# Side-chain swaps in a minibinder against bacterial acyl carrier protein

The target is a bacterial acyl carrier protein.

Target sequence: MTTPALSKAEVYEQLKQVLVDEFGLPADQLGPEAHLVKDLDLDSIDWIDMAVALEVKTGQELKQQELASIRTIQDVVDVIHRKLQPGQP

Starting minibinder: SYPREIAREALRRLIDRVRASDEEFSLSEVERMAREIAERVIAEADRERPVSEADREKVRELALRFARKLHENFGFFKEKFFPN

Predicted starting complex, target first:
Amino acid sequence: MTTPALSKAEVYEQLKQVLVDEFGLPADQLGPEAHLVKDLDLDSIDWIDMAVALEVKTGQELKQQELASIRTIQDVVDVIHRKLQPGQP
Amino acid sequence: SYPREIAREALRRLIDRVRASDEEFSLSEVERMAREIAERVIAEADRERPVSEADREKVRELALRFARKLHENFGFFKEKFFPN
Repeated sequence: MTTPALSKAEVYEQLKQVLVDEFGLPADQLGPEAHLVKDLDLDSIDWIDMAVALEVKTGQELKQQELASIRTIQDVVDVIHRKLQPGQP
Repeated sequence: SYPREIAREALRRLIDRVRASDEEFSLSEVERMAREIAERVIAEADRERPVSEADREKVRELALRFARKLHENFGFFKEKFFPN
């Protein structure tokens, strides 16, 4: 049984859908360089909400070190993509 | 969604309580506080707009997930969002 891993582009599209559907963010503001706090105005509650939503969706724990590295949409994409790759911790 | 809005309010109150205290809380204490706050917020929300039993269970589950994530990451979270 073979299931291809999601590409970064596929992860990005799914992330955008979550942010639109669950967080009410405008799709046209969700470019990869958009800063979650400075550009999209995510607050402390949004951050935890997003972290939990991503864990539920991926089935993978987002560790403190990984969460600390996230600033932009692309950072989230990179973390999720890395966690979904075969053989990655 | 309505249960997520309720759970987010419970999280807001939990954050405020943890921040207001000089005490460092254990995971079980944070979970207990989260459960207590969630039931209060559910009851308040229910008076404004009925909260189905399915939605109440979603709130309880989310509130605990939020509490655990907050506890695991409180040092980082505090520095990121509440600097000195």

All structures and outcomes here are computed predictions, with nothing measured in a lab.

## Trial 1: L62R and K80Y

In the binder's third helix, Leu62 grazes target Val52 and Lys80 rests on target Trp47. Against the starting design, this pair likely loses on binding by a wide margin and is dropped. Arg62 forms a salt bridge with target Asp49, but Tyr80 only skims Trp47. Lost packing may outweigh the new charge pair, though neither swap is isolated.

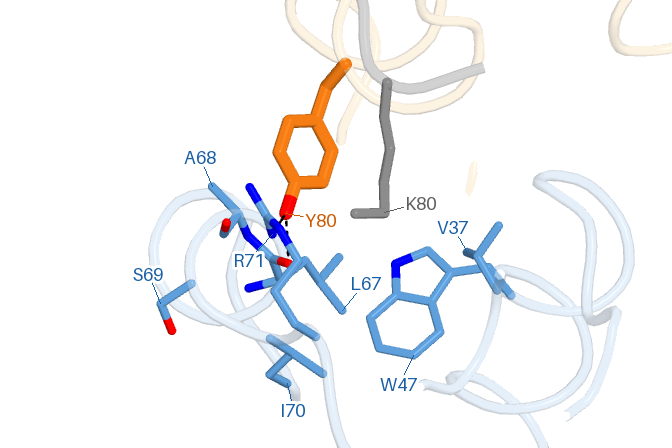
K80Y near target Trp47, Ile70 and Arg71, with the old side chain gray, the new one orange and target residues blue. Each close-up shows one of several predicted models, with close polar atoms joined by dashes; the discussion ignores those that don't recur across predictions.

## Trial 2: F66Y and K80Y

Binder Phe66, in the third helix, lies against target Ile48, Asp49 and Val52, while Lys80 meets target Trp47. This form is predicted to perform better than the start and becomes the best design so far. Tyr66 keeps its packing and adds a hydrogen bond to Asp49, and Tyr80 spans target Val37, Trp47 and Arg71. Since K80Y also appears in trial 1, the new hydroxyl at position 66 is a plausible contributor.

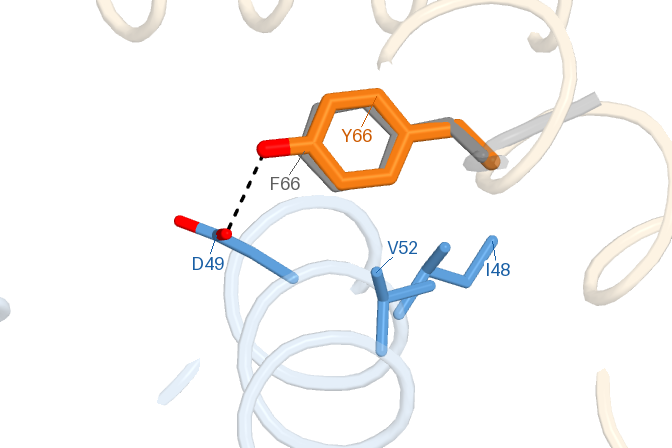
F66Y beside target Ile48, Asp49 and Val52.

## Trial 3: Y66I and F81L

Binder Tyr66 bonds to target Asp49, and Phe81, ending the third helix, covers target Val37, Asp43, Ser44 and Trp47. Compared with the best design so far, the predicted outcome is a large loss. Ile66 retains only target Ile48, and Leu81 only Ser44. Smaller aliphatic side chains apparently cannot cover the same surface as the rings.

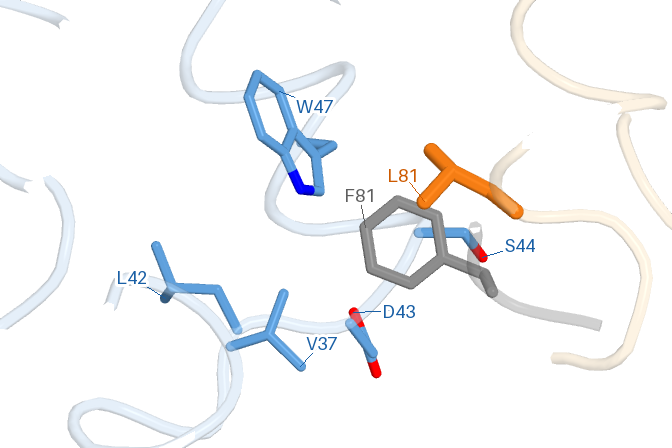
F81L beside target Val37, Asp43, Ser44 and Trp47.

## Trial 4: K69V and F77L

In the third helix, binder Lys69 touches target Ile48 and Ala51, pairs with Glu55 and bonds to the target's Leu62 backbone. Binder Phe77 contacts target Ser44, Trp47 and Ile48. Predicted affinity stays about level, and the swaps are not kept. Val69 sits on target Ile48 and Val52, while Leu77 holds Trp47 and Ile48. The lysine's polar bonds may be dispensable, or the swaps may offset each other.

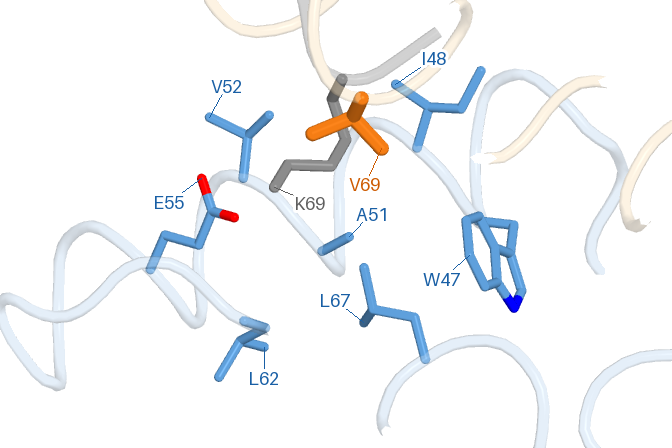
K69V among target Ile48, Val52 and Glu55.

## Trial 5: R4Y, K69R, L70Y and F77K

Binder Arg4, in the first helix, forms salt bridges with target Glu22 and Asp49. Lys69 pairs with target Glu55, and Leu70 and Phe77 flank target Ile48. Adding these swaps should make binding much weaker. The model cannot place this variant reliably, so its contacts are unknown. Removing a charge pair and bringing polar groups to nonpolar Ile48 could both hurt.

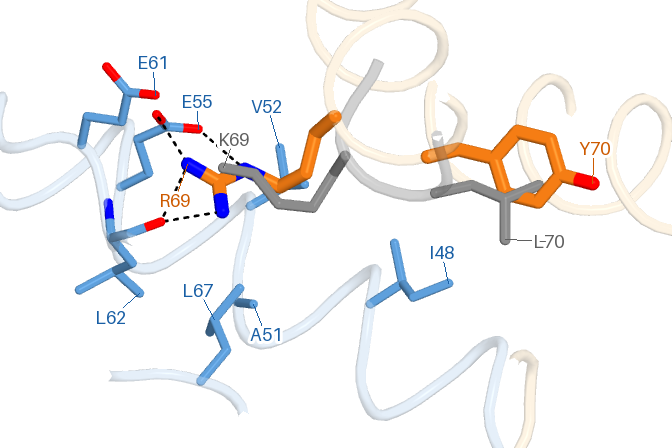
K69R and L70Y near target Ile48, Val52 and Glu55.

## Trial 6: R12Y, R65Y, Y66G and N73Q

Binder Arg12, in the first helix, touches target Ile45. In the third, Arg65, Tyr66 and Asn73 meet target Val52, Asp49 and Gln64, respectively. Carrying these swaps, the binder is predicted to be severely impaired. No dependable pose emerges. Glycine removes the ring and its hydrogen bond and tends to destabilize helices, making Y66G one suspect.

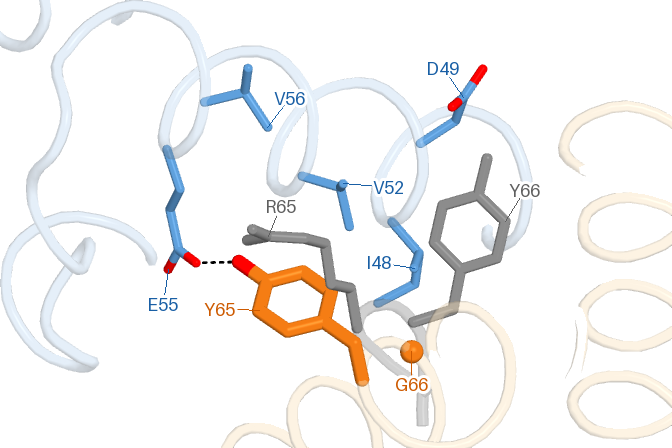
R65Y and Y66G near target Ile48, Asp49 and Val52.

## Trial 7: R4H, R8K, L62M and F81S

On the first helix, binder Arg4 and Arg8 pair with target Glu22 and Asp46, respectively, and share Asp49. Binder Leu62 brushes target Val52, and Phe81 covers the target's Trp47 patch. Against the best design so far, this set likely loses heavily. His4 hydrogen-bonds to Glu22 and Asp49 and Lys8 still pairs with Asp46, but Met62 and Ser81 make no lasting contact. Lost salt bridges and the missing ring probably both matter.

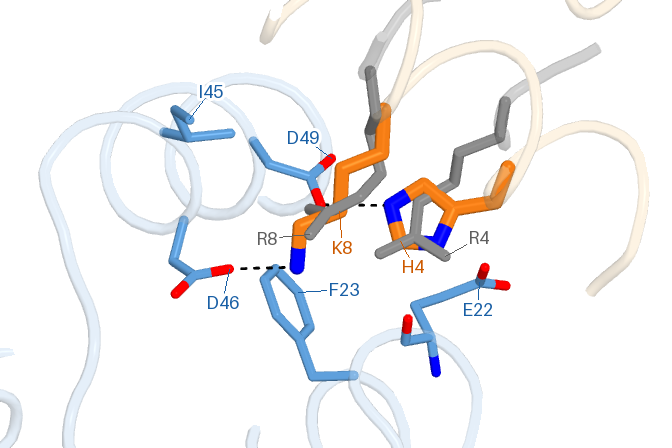
R8K and R4H facing target Glu22, Asp46 and Asp49.

## Trial 8: R4N and R8H

Binder Arg4 and Arg8 engage the target's acidic cluster of Glu22, Asp46 and Asp49. The swapped form is expected to perform far worse than the best design so far. Its placement is uncertain. Asparagine is neutral and histidine mostly so, which suggests that the cluster needs positive charge from at least one of these positions.

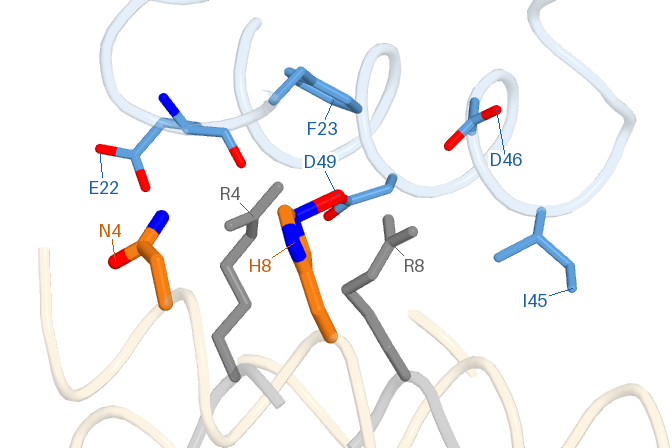
R8H and R4N near target Glu22, Asp46 and Asp49.

## Trial 9: R4I, K69E, E72Q and F81H

Binder Arg4 and Lys69 pair with target acids, Glu72 in the third helix sits near like-charged target Glu61, and Phe81 lies on target Trp47. The computed binding outcome is a large loss. No reliable pose results. Any relief from neutralizing Glu72 is probably overwhelmed by lost salt bridges, a new acid near target Glu55 or the more polar ring.

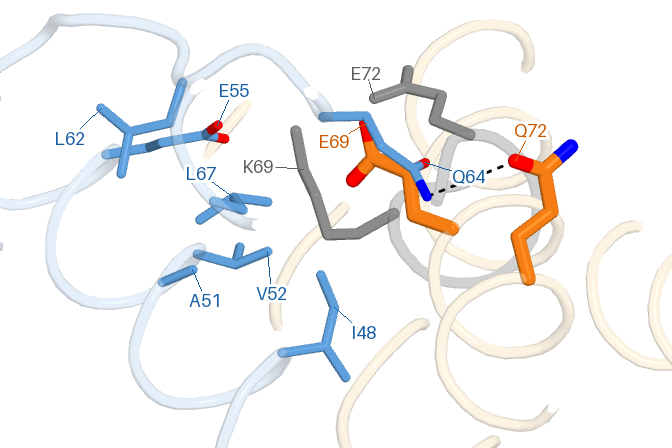
K69E and E72Q near target Glu55, Leu62 and Gln64.

## Trial 10: L11I and K69D

Binder Leu11, in the first helix, nestles against target Ile45 and Ile48, while Lys69 pairs with target Glu55. Predicted affinity falls sharply. The contacts cannot be assigned with confidence. Because valine at position 69 is tolerated in trial 4, repulsion from Glu55 is a likelier cause than the missing salt bridge alone, though L11I may contribute.

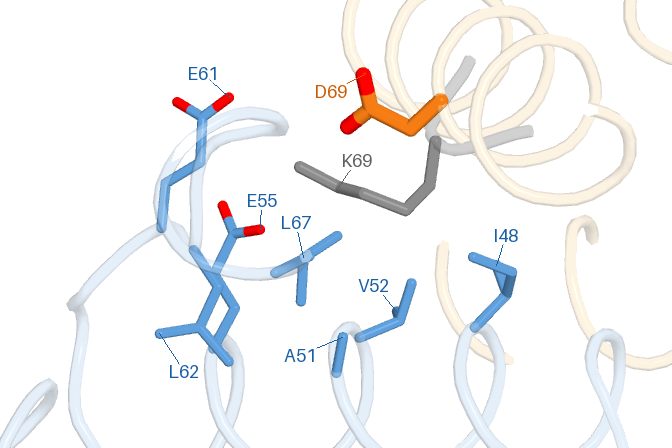
K69D near target Ala51, Glu55 and Glu61.

## Trial 11: D22P, L70F, F77L and Y80E

Binder Asp22 lies in a loop without lasting target contact. Leu70 and Phe77 both touch target Ile48, and Tyr80 spans target Val37, Trp47 and Arg71. Adding these swaps should make binding tighter, and this becomes the best design so far. Phe70 rests on Ile48, Leu77 on Trp47 and Ile48, and Glu80 only on Val37, while Pro22 stays off the target. The contacts do not explain the gain, but a better fit around Ile48 or a stiffer loop might.

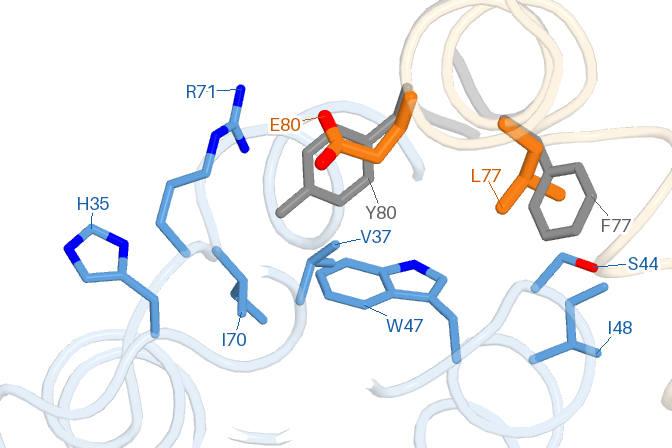
F77L and Y80E beside target Val37, Trp47, Ile48 and Arg71.

## Trial 12: Y66G and F76Y

Binder Tyr66 covers target Ile48, Asp49 and Val52, and Phe76, further along the third helix, meets target Trp47 and Ala68. Carrying both swaps, the binder is greatly impaired in modelled binding. Gly66 hardly reaches the target, Tyr76 keeps only Trp47, and binder Leu11 loses target Ile45. As in trials 3 and 6, removing the ring at position 66 is a plausible cause.

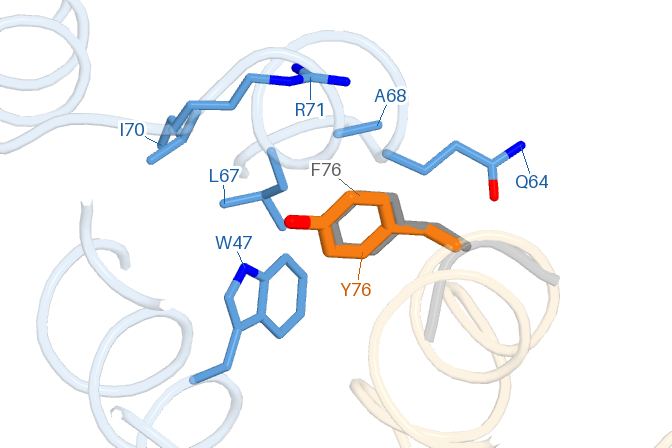
F76Y beside target Trp47, Leu67 and Ala68.

## Trial 13: R4A, I15M, R65Y and F76I

Binder Arg4 pairs with target Glu22 and Asp49, and Arg65 now pairs with target Glu55. First-helix Ile15 skims target Ser44, Ile45 and Ile48, and Phe76 touches target Trp47 and Ala68. Against the best design so far, this set likely loses by a wide margin. Met15 and Ile76 pack more extensively and Tyr65 hydrogen-bonds to Glu55, but Ala4 disengages. The extra packing seemingly cannot replace the arginines' salt bridges.

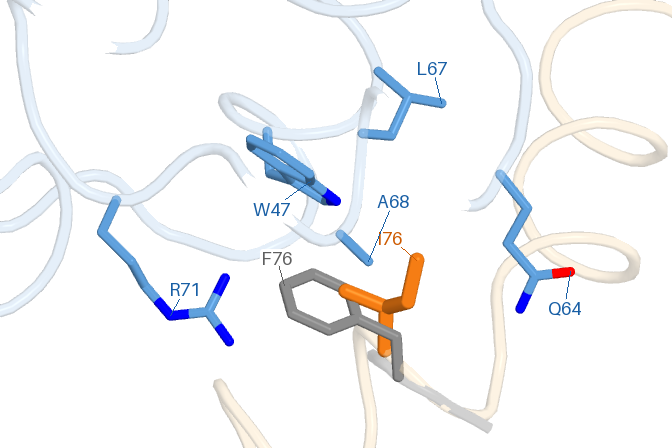
F76I among target Trp47, Gln64, Leu67 and Ala68.

## Trial 14: L11V and F81V

Binder Leu11 contacts target Ile45 and Ile48, and Phe81 covers target Val37, Asp43, Ser44 and Trp47. The double-valine form is predicted to perform far worse than the best design so far. Val11 retains only Ile45, and Val81 only Trp47. Both remain nonpolar, so side-chain reach appears to matter here.

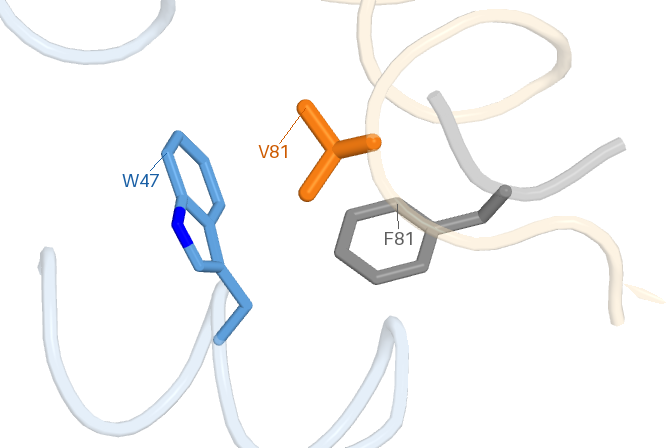
F81V beside target Trp47, with the old binder laid onto the new pose.

## Trial 15: R4H, I15R, K69H and F81Y

Binder Arg4 and Lys69 form salt bridges with target acids, Ile15 grazes target Ile45 and Ile48, and Phe81 covers the target's Trp47 patch. The expected binding outcome is a large loss. With no trustworthy pose, the cause is unclear. The histidines probably weaken charge pairing, and Arg15 would bring a charge to a nonpolar surface.

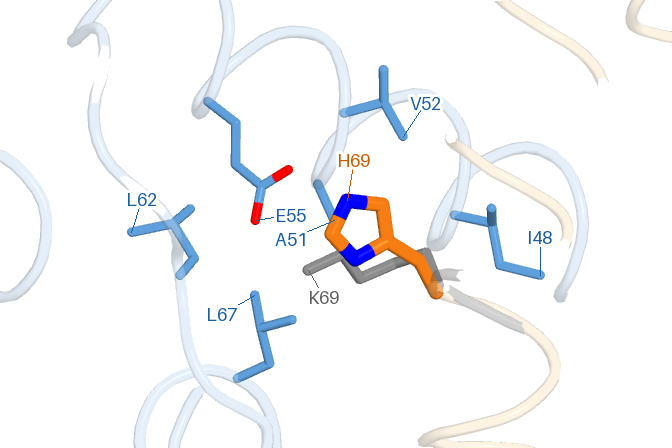
K69H near target Ala51, Val52 and Glu55, with the variant laid onto the earlier design's pose.

## Trial 16: A63L, R65A, Y66F and E80Y

In the third helix, binder Ala63 has no lasting contact, Arg65 pairs with target Glu55, Tyr66 bonds to target Asp49, and Glu80 touches target Val37. Predicted affinity goes down. Leu63 stays off the target, Tyr80 adds target Arg71, and Ala65 and Phe66 keep their packing but lose the polar bonds. Those missing bonds may account for the decline.

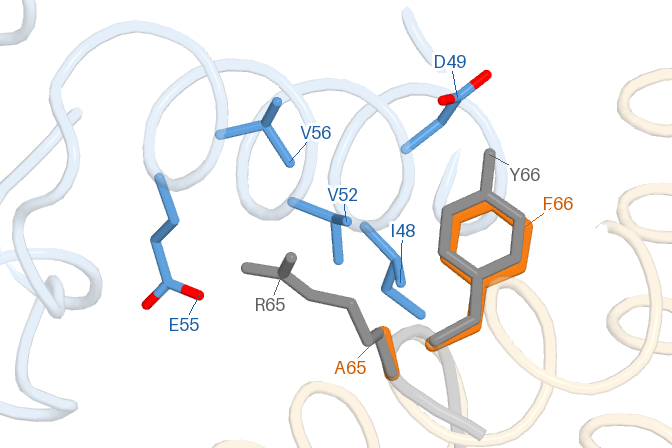
Y66F and R65A beside target Asp49, Val52 and Glu55.

## Trial 17: E72W and L77Y

Binder Glu72 sits near target Glu61, and Leu77 lies on target Trp47 and Ile48. Adding these swaps should make binding much weaker. Trp72 forms a backbone hydrogen bond with target Gln64, but Tyr77 only brushes the target, and binder Phe76 loses Trp47. Since phenylalanine and leucine both fit position 77, the hydroxyl may suit this nonpolar site poorly, although Trp72 could also disturb it.

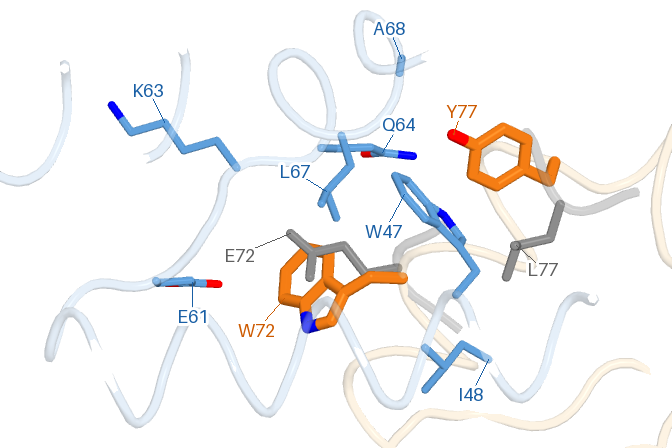
E72W and L77Y near target Trp47, Ile48, Glu61 and Gln64.

## The best design and what the predictions favor

The best design overall comes from trial 11 and is predicted to bind far better than the start. It carries D22P, F66Y, L70F, F77L and K80E.

Final sequence: SYPREIAREALRRLIDRVRASPEEFSLSEVERMAREIAERVIAEADRERPVSEADREKVRELALRYARKFHENFGFLKEEFFPN

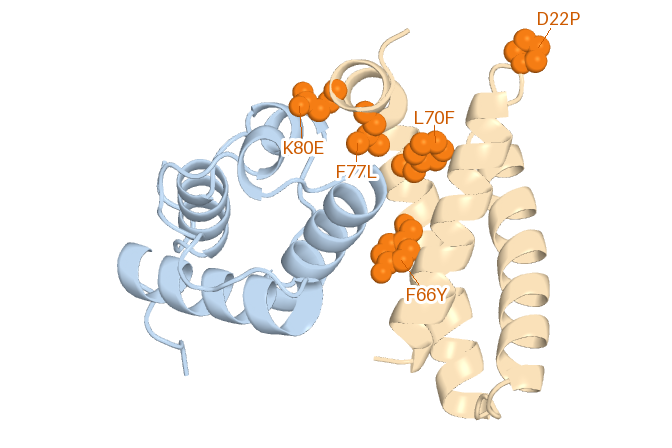
The final complex, with the target pale blue, the binder pale orange and side chains that differ from the start as orange spheres.

The predictions favor a binder that covers the target's nonpolar surface around Ile45, Trp47, Ile48 and Val52 and meets the neighboring acids with positive charge. Because every trial combines swaps, individual preferences are inferred.

On the binder's first helix, they favor arginines at positions 4 and 8 for target Glu22, Asp46 and Asp49, and leucine at 11 to span Ile45 and Ile48. On the third, they favor tyrosine at 66 for both packing and a hydrogen bond, phenylalanine at 81, and large nonpolar side chains at 70, 76 and 77. Binder Arg65 and Lys69 complement target Glu55, although valine at 69 is tolerated alongside F77L.

The predictions disfavor neutralizing Arg4 and Arg8, placing an acid at 69, removing the rings at 66 or 81, and putting a polar or charged side chain at 77.